Mutations in a nanobody against a bacterial pyrophosphokinase

The starting design is a 122-residue nanobody modelled with all three CDRs against a largely helical, highly charged face of bacterial 2-amino-4-hydroxy-6-hydroxymethyldihydropteridine pyrophosphokinase, an enzyme of folate synthesis. All structures and effects described here are computed, and none has been confirmed by experiment.

Target: MTEIAYIGIGSNVGQPLENCLSAIRLLGEMQGCRIDGRSGFYRTEPVGVEGQEWYVNAAVAITTERSPQHLLEGLLALEKKMGRVRKEKWGPRIIDLDLLIHGKRIIEEEGLIVPHPRMHERRFVLVPMADLAPTLVHPVYGKRMIDLLGACHDNGQDVIPLEEE

Starting design: QVQLVESGGGLVQAGASLRLSCAASGSLLDADFYLMGWYRQAPGKQRELVAAIWVIDSETNYADSVKGRFTISRDRAKNMVYLQMNSLKPEDTAVYYCNFEAFLADGDYESWGQGTQVTVSS

Backbone model:
């Protein structure tokens, strides 16, 4: 059964934008998955802390034949692949991939909660999601992404569009 | 499960070339992300990575000691991985093992070939 799933993407290590672009490419190479679209890229500035590393965040829509469990397995494996910088040792985690929404499914199992339990509290998720799919309805809260963003009270985090190229 | 069969080892003179082959078969070749590669173990030394390749996108890693001399490649349709070894040195003498590693939700899977001897005489 084919569904549209939404993946949150973030990186603040090494070359964050390049990491996000690589993750998107690899997502599209996963069996039974196809990239439908992506948001622009955004950076999150540190609040009250000088010299801290900025995140680059985005959201991606994929058409997938995978269940939420099978898709999550692929996301975890992708994170592992990208974190393997040296062949004898695992480097630091350089990419974060979050399963945000999988069709209209609501799942609350150990290790798998869909829709993502905190996406509605996070501007770095909602800004890209409202960019990508402003009218998508959250399966639990019944609100569109743009409306969840408008109600989000995460006042301590700036989310700024990042110029590509 | 994945089975690995190596071939191409032998005795050669310093400066010569050899090409190792590894044929993979089994059910895990459908995994999204798996790494195939070559390790070697010389007498009295620890086994060390020589070269590895991610099959999904052909991203490669090489040990410093072999960069510029060895090339790993793959034929995805045939489930084959190759190690082209040029400018061989006596220090390359070792048993070379093919390796398969897949990342799975319930734990990582790893498989090894039986090894093939490469001997480089001075």
């Amino acid at each position: 059964m084919t569904e549209i799933a939404y993946i949150g993407i973030g990186s603040n290590v090494g070359q964050p934008l390049e990491n996000c672009l690589s993750a998107i490419r690899l997502l599209g190479e996963m069996q039974g998955c196809r990239i439908d679209g992506r948001s622009g890229f955004y950076r999150t500035e540190p609040v009250g802390v000088e010299g801290q590393e900025w995140y680059v965040n985005a959201a991606v829509a994929i058409t997938t034949e995978r269940s939420p469990q099978h898709l999550l397995e692929g996301l975890l494996a992708l994170e592992k692949k990208m974190g393997r910088v040296r062949k004898e040792k695992w480097g630091p985690r350089i990419i974060d991939l979050d399963l945000l929404i999988h069709g209209k499914r609501i799942i609350e199992e150990e290790g798998l909660i869909v829709p993502h339990p905190r996406m509605h509290e996070r501007r770095f998720v909602l800004v890209p999601m409202a960019d990508l799919a402003p009218t998508l309805v959250h399966p639990v809260y019944g609100k569109r992404m743009i409306d969840l963003l408008g109600a989000c009270h995460d006042n301590g985090q700036d989310v700024i569009p990042l110029e590509e190229e | 499960q994945v089975q690995l069969v190596e071939s191409g080892g032998g005795l050669v003179q310093a400066g010569a070339s050899l090409r190792l082959s590894c044929a993979a078969s089994g059910s895990l070749l459908d995994a999204d992300f798996y790494l195939m590669g070559w390790y070697r173990q010389a007498p009295g030394k620890q086994r060390e990575l020589v070269a590895a390749i991610w099959v999904i996108d052909s991203e490669t890693n090489y040990a410093d000691s072999v960069k510029g001399r060895f090339t790993i490649s793959r034929d995805r349709a045939k489930n084959m991985v190759y190690l082209q070894m040029n400018s061989l040195k006596p220090e390359d003498t070792a048993v070379y093992y093919c390796n398969f590693e897949a990342f799975l939700a319930d734990g990582d899977y790893e498989s090894w070939g039986q090894g093939t001897q490469v001997t480089v005489s001075s």

Numbering runs sequentially along each chain, with no antibody scheme. In CDR1, Phe33 sits among target Leu26, Met30, Ala77, Leu78 and Lys81, while Asp32 pairs with target Arg66. CDR2 lays Trp54 against target Lys81 and Arg84 and forms salt bridges from Asp57 to target Arg25 and Lys81, and from Glu59 to the same lysine. In CDR3, Glu101 and Asp108 pair with target Arg84 and Lys80 respectively, and Phe103 leans on target Lys80 and Trp90. Framework Leu49 meets target Lys87 and Glu88.

All mutations are in the binder. Each variant is made from, and compared with, the best design so far, called the parent.

Variant 1. With Asp32→Glu/Ile56→Thr applied, predicted binding is greatly reduced. In the parent, Asp32 touches target Met30, hydrogen-bonds to the Gln31 backbone and pairs with Arg66, while binder Ile56 rests against target Glu29. The variant cannot be placed reliably, so its contacts are unknown. Glutamate keeps the charge but may be too long for that arrangement, although the polar threonine could also be responsible. Neither mutation is kept.

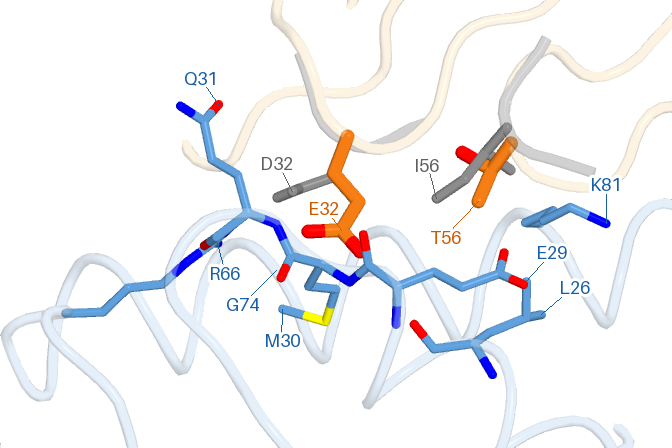
Asp32→Glu/Ile56→Thr overlaid on the parent's pose near target Glu29, Met30, Gln31 and Arg66, with old side chains gray, new ones orange and target residues blue. Only one of the repeated predictions is pictured each time, with dashes for its possible hydrogen bonds; only those that persist from model to model count as bonds in the text.

Variant 2. Carrying Asn61→Glu/Ala105→Pro, the binder is expected to bind the target more readily. Asn61 in CDR2 only grazes target Val85 and Lys87, whereas glutamate lies along Arg86 and hydrogen-bonds to the Lys87 backbone. A longer, acidic side chain plausibly suits this basic loop. Pro105 keeps alanine's contact with target Glu73, and binder Phe103 adds one with target Lys81. The two mutations are not separated here, and both enter the new parent.

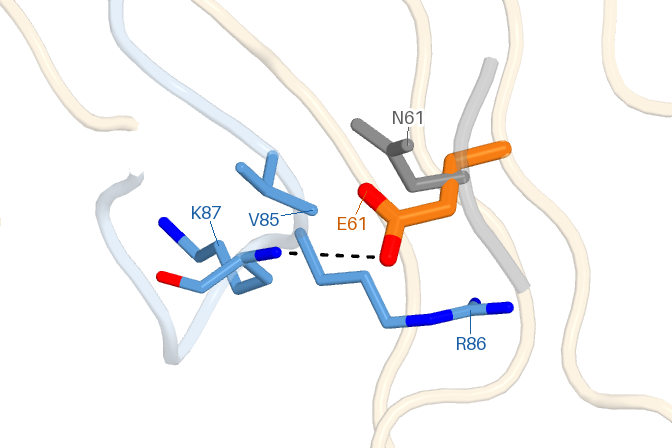
Asn61→Glu beside target Val85, Arg86 and Lys87.

Variant 3. Following Val55→Ser/Ile56→Val/Phe103→Ile/Asp106→Tyr, the modelled complex is more stable. Tyr106 reaches target Leu76, offering a ring to a hydrophobic side chain where aspartate had no steady partner. Ile103 keeps target Lys80 and Lys81 but gives up Ala77 and Trp90. Val56 adds target Leu26 to its Glu29 contact, and position 55 stays uninvolved.

Elsewhere, binder Tyr39 and the Leu104 backbone gain hydrogen bonds to target Glu88 and Lys80 respectively, while binder Asp57 loses target Leu26 and Lys81. The gain belongs to the four mutations as a set, and all are carried forward.

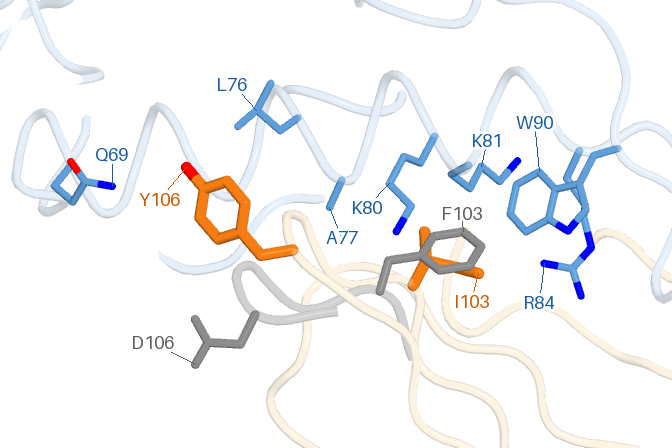
Phe103→Ile and Asp106→Tyr with target Leu76, Ala77, Lys80, Lys81 and Trp90.

Variant 4. Following Glu101→Ser/Pro105→Thr, the binder is predicted to bind far less tightly. Glu101 bridges target Arg84 and Lys87, which the short, neutral serine hardly reaches. Thr105 retains only a glancing contact with target Glu73, and both it and binder Tyr106 lose target Leu76. Lost charge pairing and lost packing may each contribute, and a restored bridge from binder Asp57 to target Lys81 does not compensate. The parent stands.

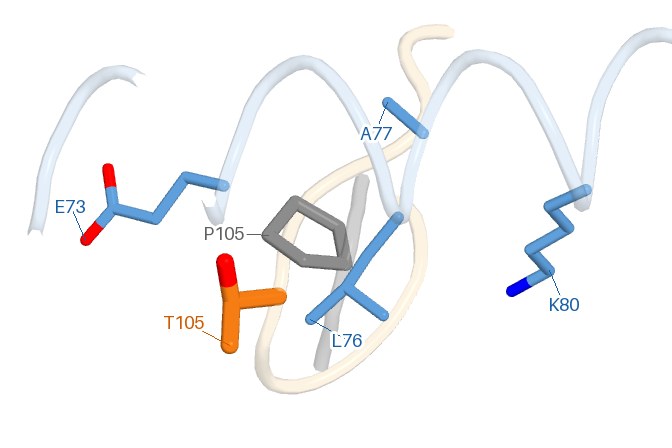
Pro105→Thr beside target Glu73 and Leu76.

Variant 5. Introduced into the binder, Asp108→Thr leaves predicted affinity about the same. The salt bridge to target Lys80 gives way to faint contacts with Lys80 and Trp90, and the backbone of binder Leu104 also loses its hydrogen bond to that lysine. These interactions appear dispensable, perhaps because water competes well for them. The parent keeps Asp108.

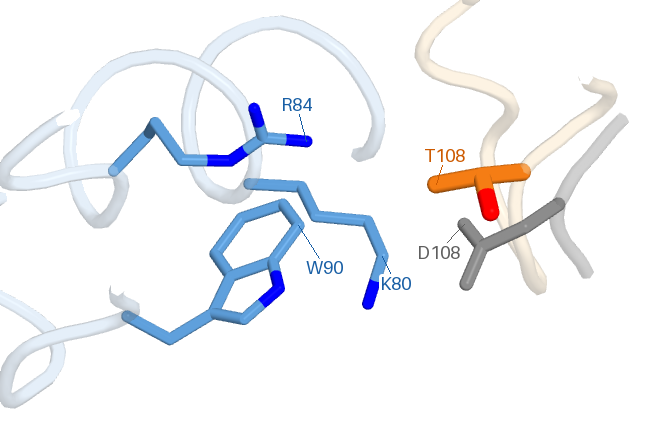
Asp108→Thr near target Lys80 and Trp90.

Variant 6. The predicted effect of Glu101→Trp on affinity is detrimental. The indole lies against target Arg84 and Trp90, but the salt bridges to Arg84 and Lys87 are gone. Binder Glu61 picks up target Arg84 while leaving Arg86, and binder Leu35 and Tyr39 lose packing against the same loop. Together with variant 4, this suggests that a carboxylate serves better here than either bulk or a small hydroxyl. Glu101 stays.

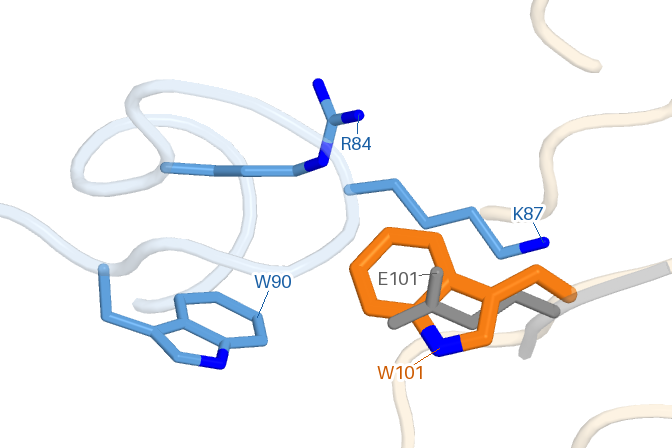
Glu101→Trp among target Arg84, Lys87 and Trp90.

Variant 7. With Asp32→Ser/Val56→Ile/Glu59→Phe/Glu61→Asn applied, binding is predicted to be much weaker. No dependable binding arrangement emerges. Three acids disappear together, those that meet target Arg66, Lys81 and the Arg86–Lys87 stretch, while position 56 returns to its starting residue. Removing so much negative charge opposite a basic surface is a likely cause, but the individual shares are unknown. The variant is dropped.

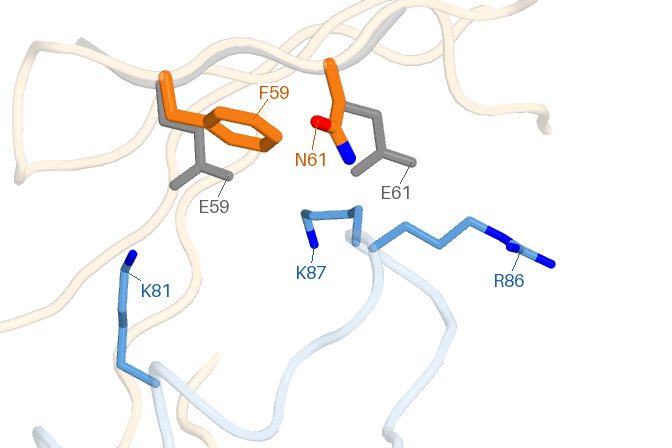
Glu59→Phe and Glu61→Asn overlaid on the parent's pose, with target Lys81, Arg86 and Lys87.

Variant 8. Bearing Leu104→Pro/Tyr106→Glu, the binder is expected to bind less readily. Pro104 only brushes target Lys80, and the backbone hydrogen bond that Leu104 made there is lost. Glu106 finds no lasting partner where tyrosine covered target Leu76. Variant 5 loses the same hydrogen bond at no evident cost, so the missing ring or proline's constraint on the loop seems the likelier explanation. Neither mutation is adopted.

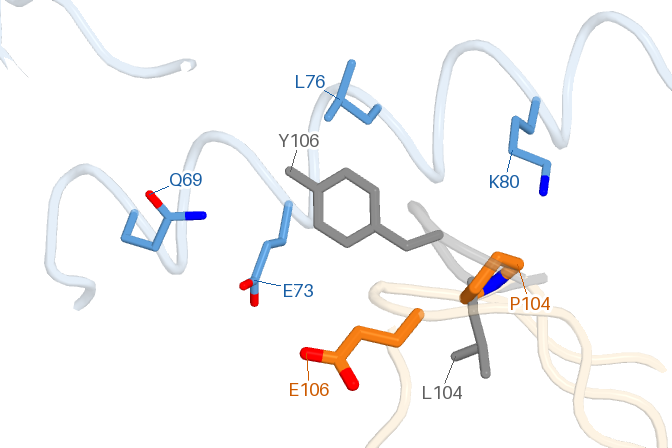
Leu104→Pro and Tyr106→Glu near target Glu73, Leu76 and Lys80.

Variant 9. Following Leu35→Arg, the modelled complex is about equally stable. Leucine in CDR1 rests on target Lys87, and arginine brings a positive charge close to both that residue and Arg84. Binder Tyr39 and Leu49 lose contacts with this loop, while the Asp57 backbone gains a hydrogen bond to target Glu29. The contacts do not readily explain why the change is tolerated. Leu35 is retained.

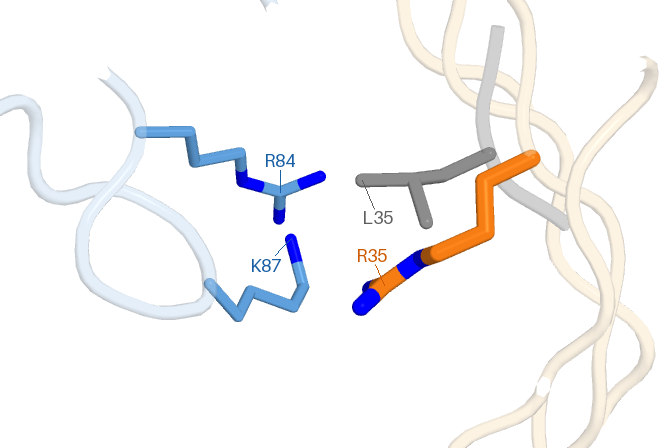
Leu35→Arg beside target Arg84 and Lys87.

Variant 10. Following Glu59→Tyr/Asn99→Asp, the binder should, by prediction, bind about as tightly as the parent. Tyr59 gives up the salt bridge to target Lys81 and just skims Val85, but binder Asp57 takes over that lysine. Asp99 turns a hydrogen bond with target Lys87 into a salt bridge. Gains and losses may cancel, or each may be small. The parent is unchanged.

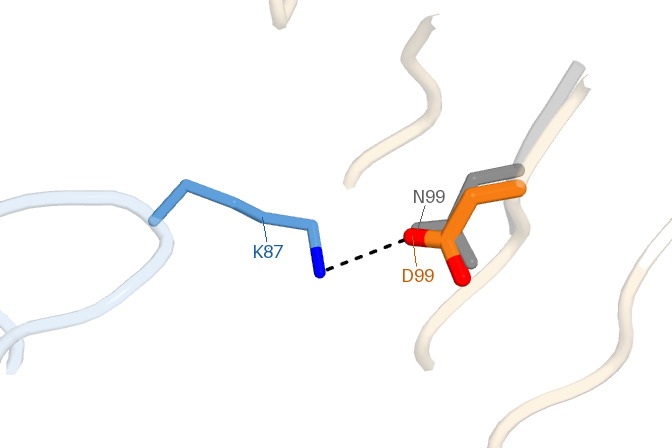
Asn99→Asp beside target Lys87.

Variant 11. Introduced together, Leu35→Tyr/Val56→Lys/Asp57→Ile/Ile103→Tyr severely compromise predicted affinity. The binder's position on the target becomes uncertain. Judging from the parent, Ile57 removes the partner of target Arg25, Lys56 puts a charge where valine meets target Leu26 and Glu29, and the tyrosines add bulk beside target Lys87 and the Lys80–Lys81 pair. Any of these could matter, and none is kept.

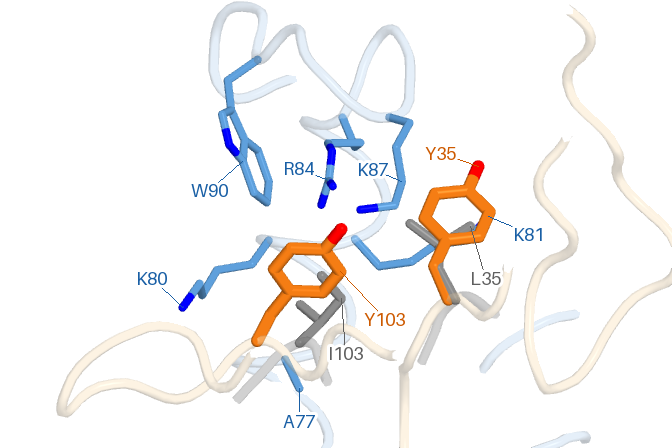
Leu35→Tyr and Ile103→Tyr overlaid on the parent's pose, with target Lys80, Lys81, Arg84 and Lys87.

Variant 12. The computed effect of Phe33→Val/Tyr106→Ser on affinity is strongly detrimental. Valine still touches target Ala77, Leu78 and Lys81 but falls short of Leu26 and Met30, and Ser106 leaves Leu76. Binder Asp32 and Pro105 also lose target Met30 and Leu76 respectively. CDR2 gains contacts with target Leu26 and Lys81, but these apparently cannot replace two aromatic rings on hydrophobic surface. The parent keeps both rings.

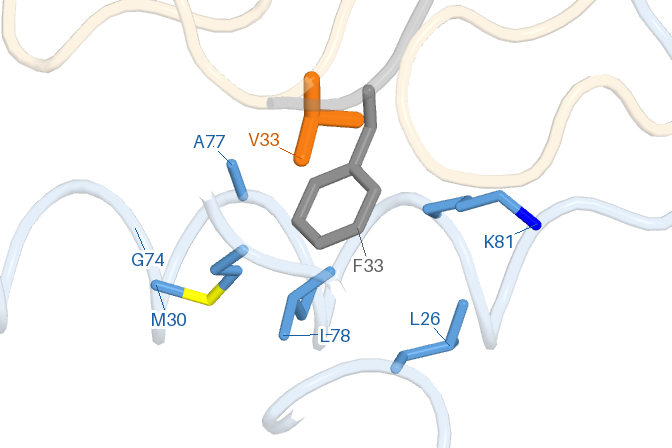
Phe33→Val among target Leu26, Met30, Ala77, Leu78 and Lys81.

Variant 13. With Asp32→Gly applied, modelled binding is sharply reduced. Glycine holds none of the contacts with target Met30, Gln31 and Arg66, and neighboring binder Phe33 slips away from target Leu26. This single mutation shows the importance of the position, and suggests that Asp32 both anchors CDR1 and helps seat the ring. The large losses in variants 1 and 7, which also replace it, fit that reading. Asp32 stays.

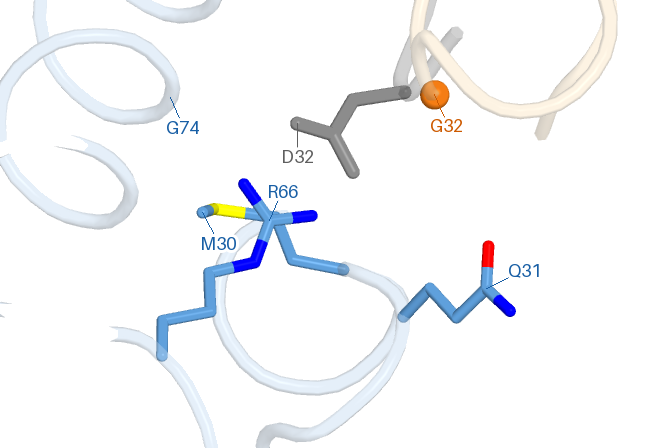
Asp32→Gly near target Met30, Gln31 and Arg66.

Variant 14. Given Pro105→Ala, the binder is predicted to bind more readily. Both residues lie against target Glu73 and Leu76, so the contacts do not account for the difference. Alanine may let CDR3 settle with less strain. Because this reverses half of variant 2, it hints that Glu61 supplied that earlier gain, although the surrounding loop has since changed. This variant becomes the parent.

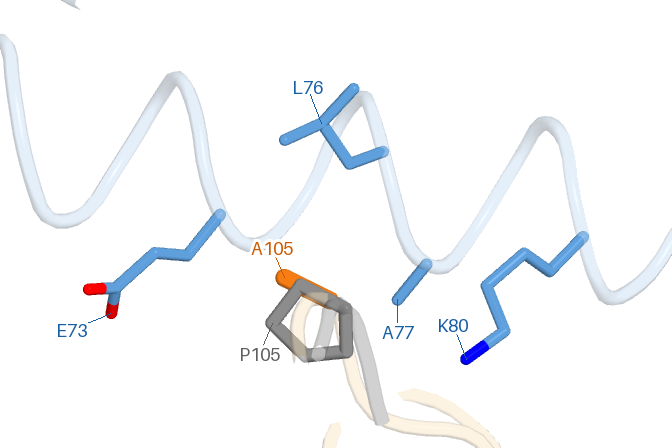
Pro105→Ala against target Glu73 and Leu76.

Variant 15. Following Phe33→Gly/Asp57→Gln, the complex is predicted to be far less stable. It has no well-defined geometry from which to read contacts. Glycine removes the ring that fills the hydrophobic patch around target Leu26, Met30 and Leu78, and glutamine removes the charge paired with target Arg25. The result agrees with variant 12 on the value of Phe33, without isolating it. The variant is set aside.

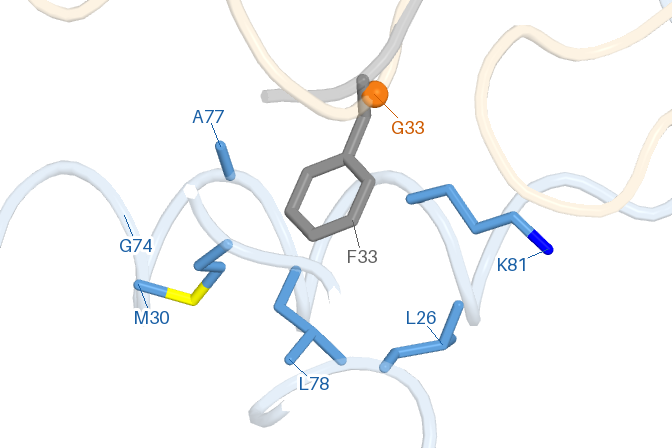
Phe33→Gly overlaid on the parent's pose, among target Leu26, Met30, Ala77, Leu78 and Lys81.

Variant 16. Following Leu35→Ala/Glu61→Asn/Ile103→Phe/Ala105→Pro, the binder is expected to bind much less tightly. Asn61 loses everything glutamate has with target Arg86 and Lys87, which now includes a salt bridge to the arginine. Ala35 and Pro105 keep their predecessors' partners, and Phe103 spreads further, onto target Ala77, Arg84 and Trp90.

Meanwhile binder Tyr39, Tyr106 and Glu110 lose interactions with target Glu88, Leu76 and Lys87 respectively. The broader contact at 103 does not offset the other changes, and the parent stands.

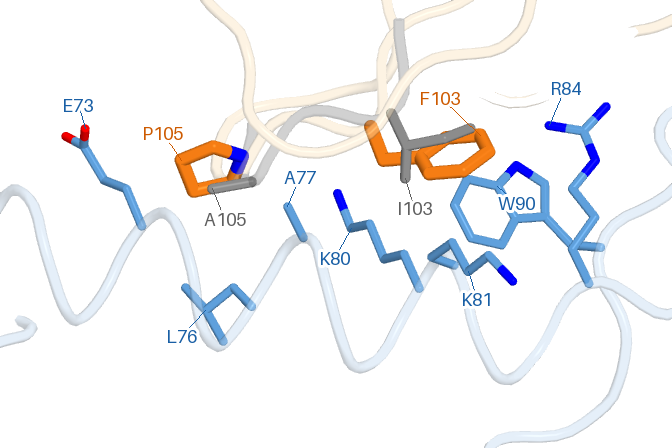
Ile103→Phe and Ala105→Pro with target Glu73, Leu76, Lys80, Lys81 and Trp90.

Variant 17. Introduced alone, Ala105→Ser lowers predicted affinity. Serine still meets target Glu73 and Leu76, but binder Tyr106 comes off Leu76, as it does alongside Thr105 in variant 4. A hydroxyl here may be poorly matched to the leucine and disturb the adjacent ring. Ala105 is kept.

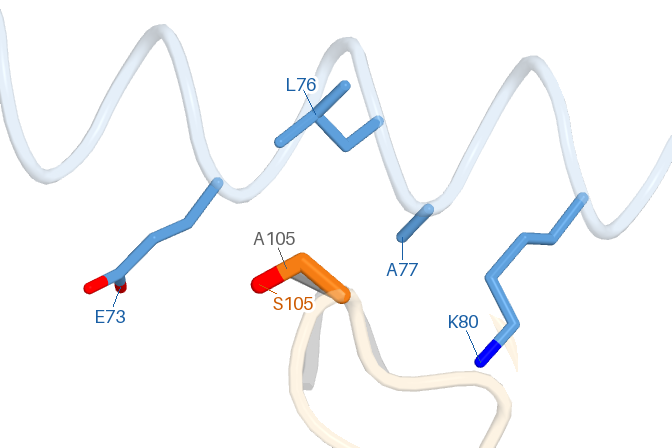
Ala105→Ser against target Glu73 and Leu76.

Variant 18. The expected effect of Leu35→Pro/Asp57→Thr on affinity is highly detrimental. No trustworthy placement of the binder is found. Proline may distort the backbone where Leu35 meets target Lys87, and threonine cannot form the salt bridge to target Arg25. Every variant lacking Asp57 fares this badly, but each carries other mutations too. Neither change is carried forward.

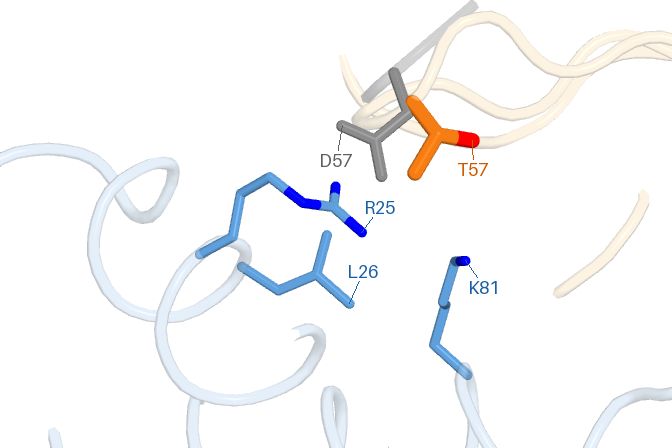
Asp57→Thr overlaid on the parent's pose, near target Arg25, Leu26 and Lys81.

The best design overall is variant 14, which differs from the start by Val55→Ser/Ile56→Val/Asn61→Glu/Phe103→Ile/Asp106→Tyr. Its interface is modelled with confidence, and its predicted binding is far better than that of the starting design.

Final design: QVQLVESGGGLVQAGASLRLSCAASGSLLDADFYLMGWYRQAPGKQRELVAAIWSVDSETEYADSVKGRFTISRDRAKNMVYLQMNSLKPEDTAVYYCNFEAILAYGDYESWGQGTQVTVSS

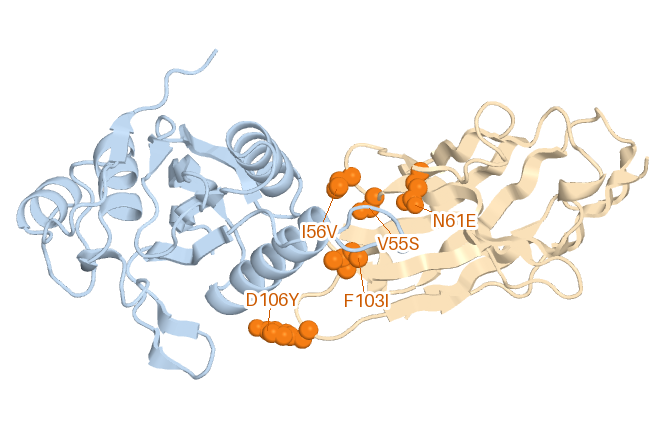
The whole final complex, with the target pale blue, the binder pale orange and the side chains that differ from the start as orange spheres.

Against this target, the predictions favor acids facing the arginines and lysines, with aromatic rings on the hydrophobic patches. Single mutations support binder Asp32 at target Gln31 and Arg66, Glu101 between target Arg84 and Lys87, and a small, nonpolar Ala105 against target Glu73 and Leu76. Combined mutations point, less directly, to binder Phe33 in the patch around target Leu26, Met30 and Leu78, Tyr106 on target Leu76, Glu61 along target Arg86 and Lys87, and Asp57 opposite target Arg25.

Not every salt bridge appears necessary: the binder tolerates threonine at 108, tyrosine at 59 together with aspartate at 99, and even arginine at 35. The predictions disfavor replacing Asp32 or Glu101, shrinking the rings at 33 and 106, placing proline or a hydroxyl at 105, and trading the well-placed acids for neutral residues, even when a larger side chain adds contacts.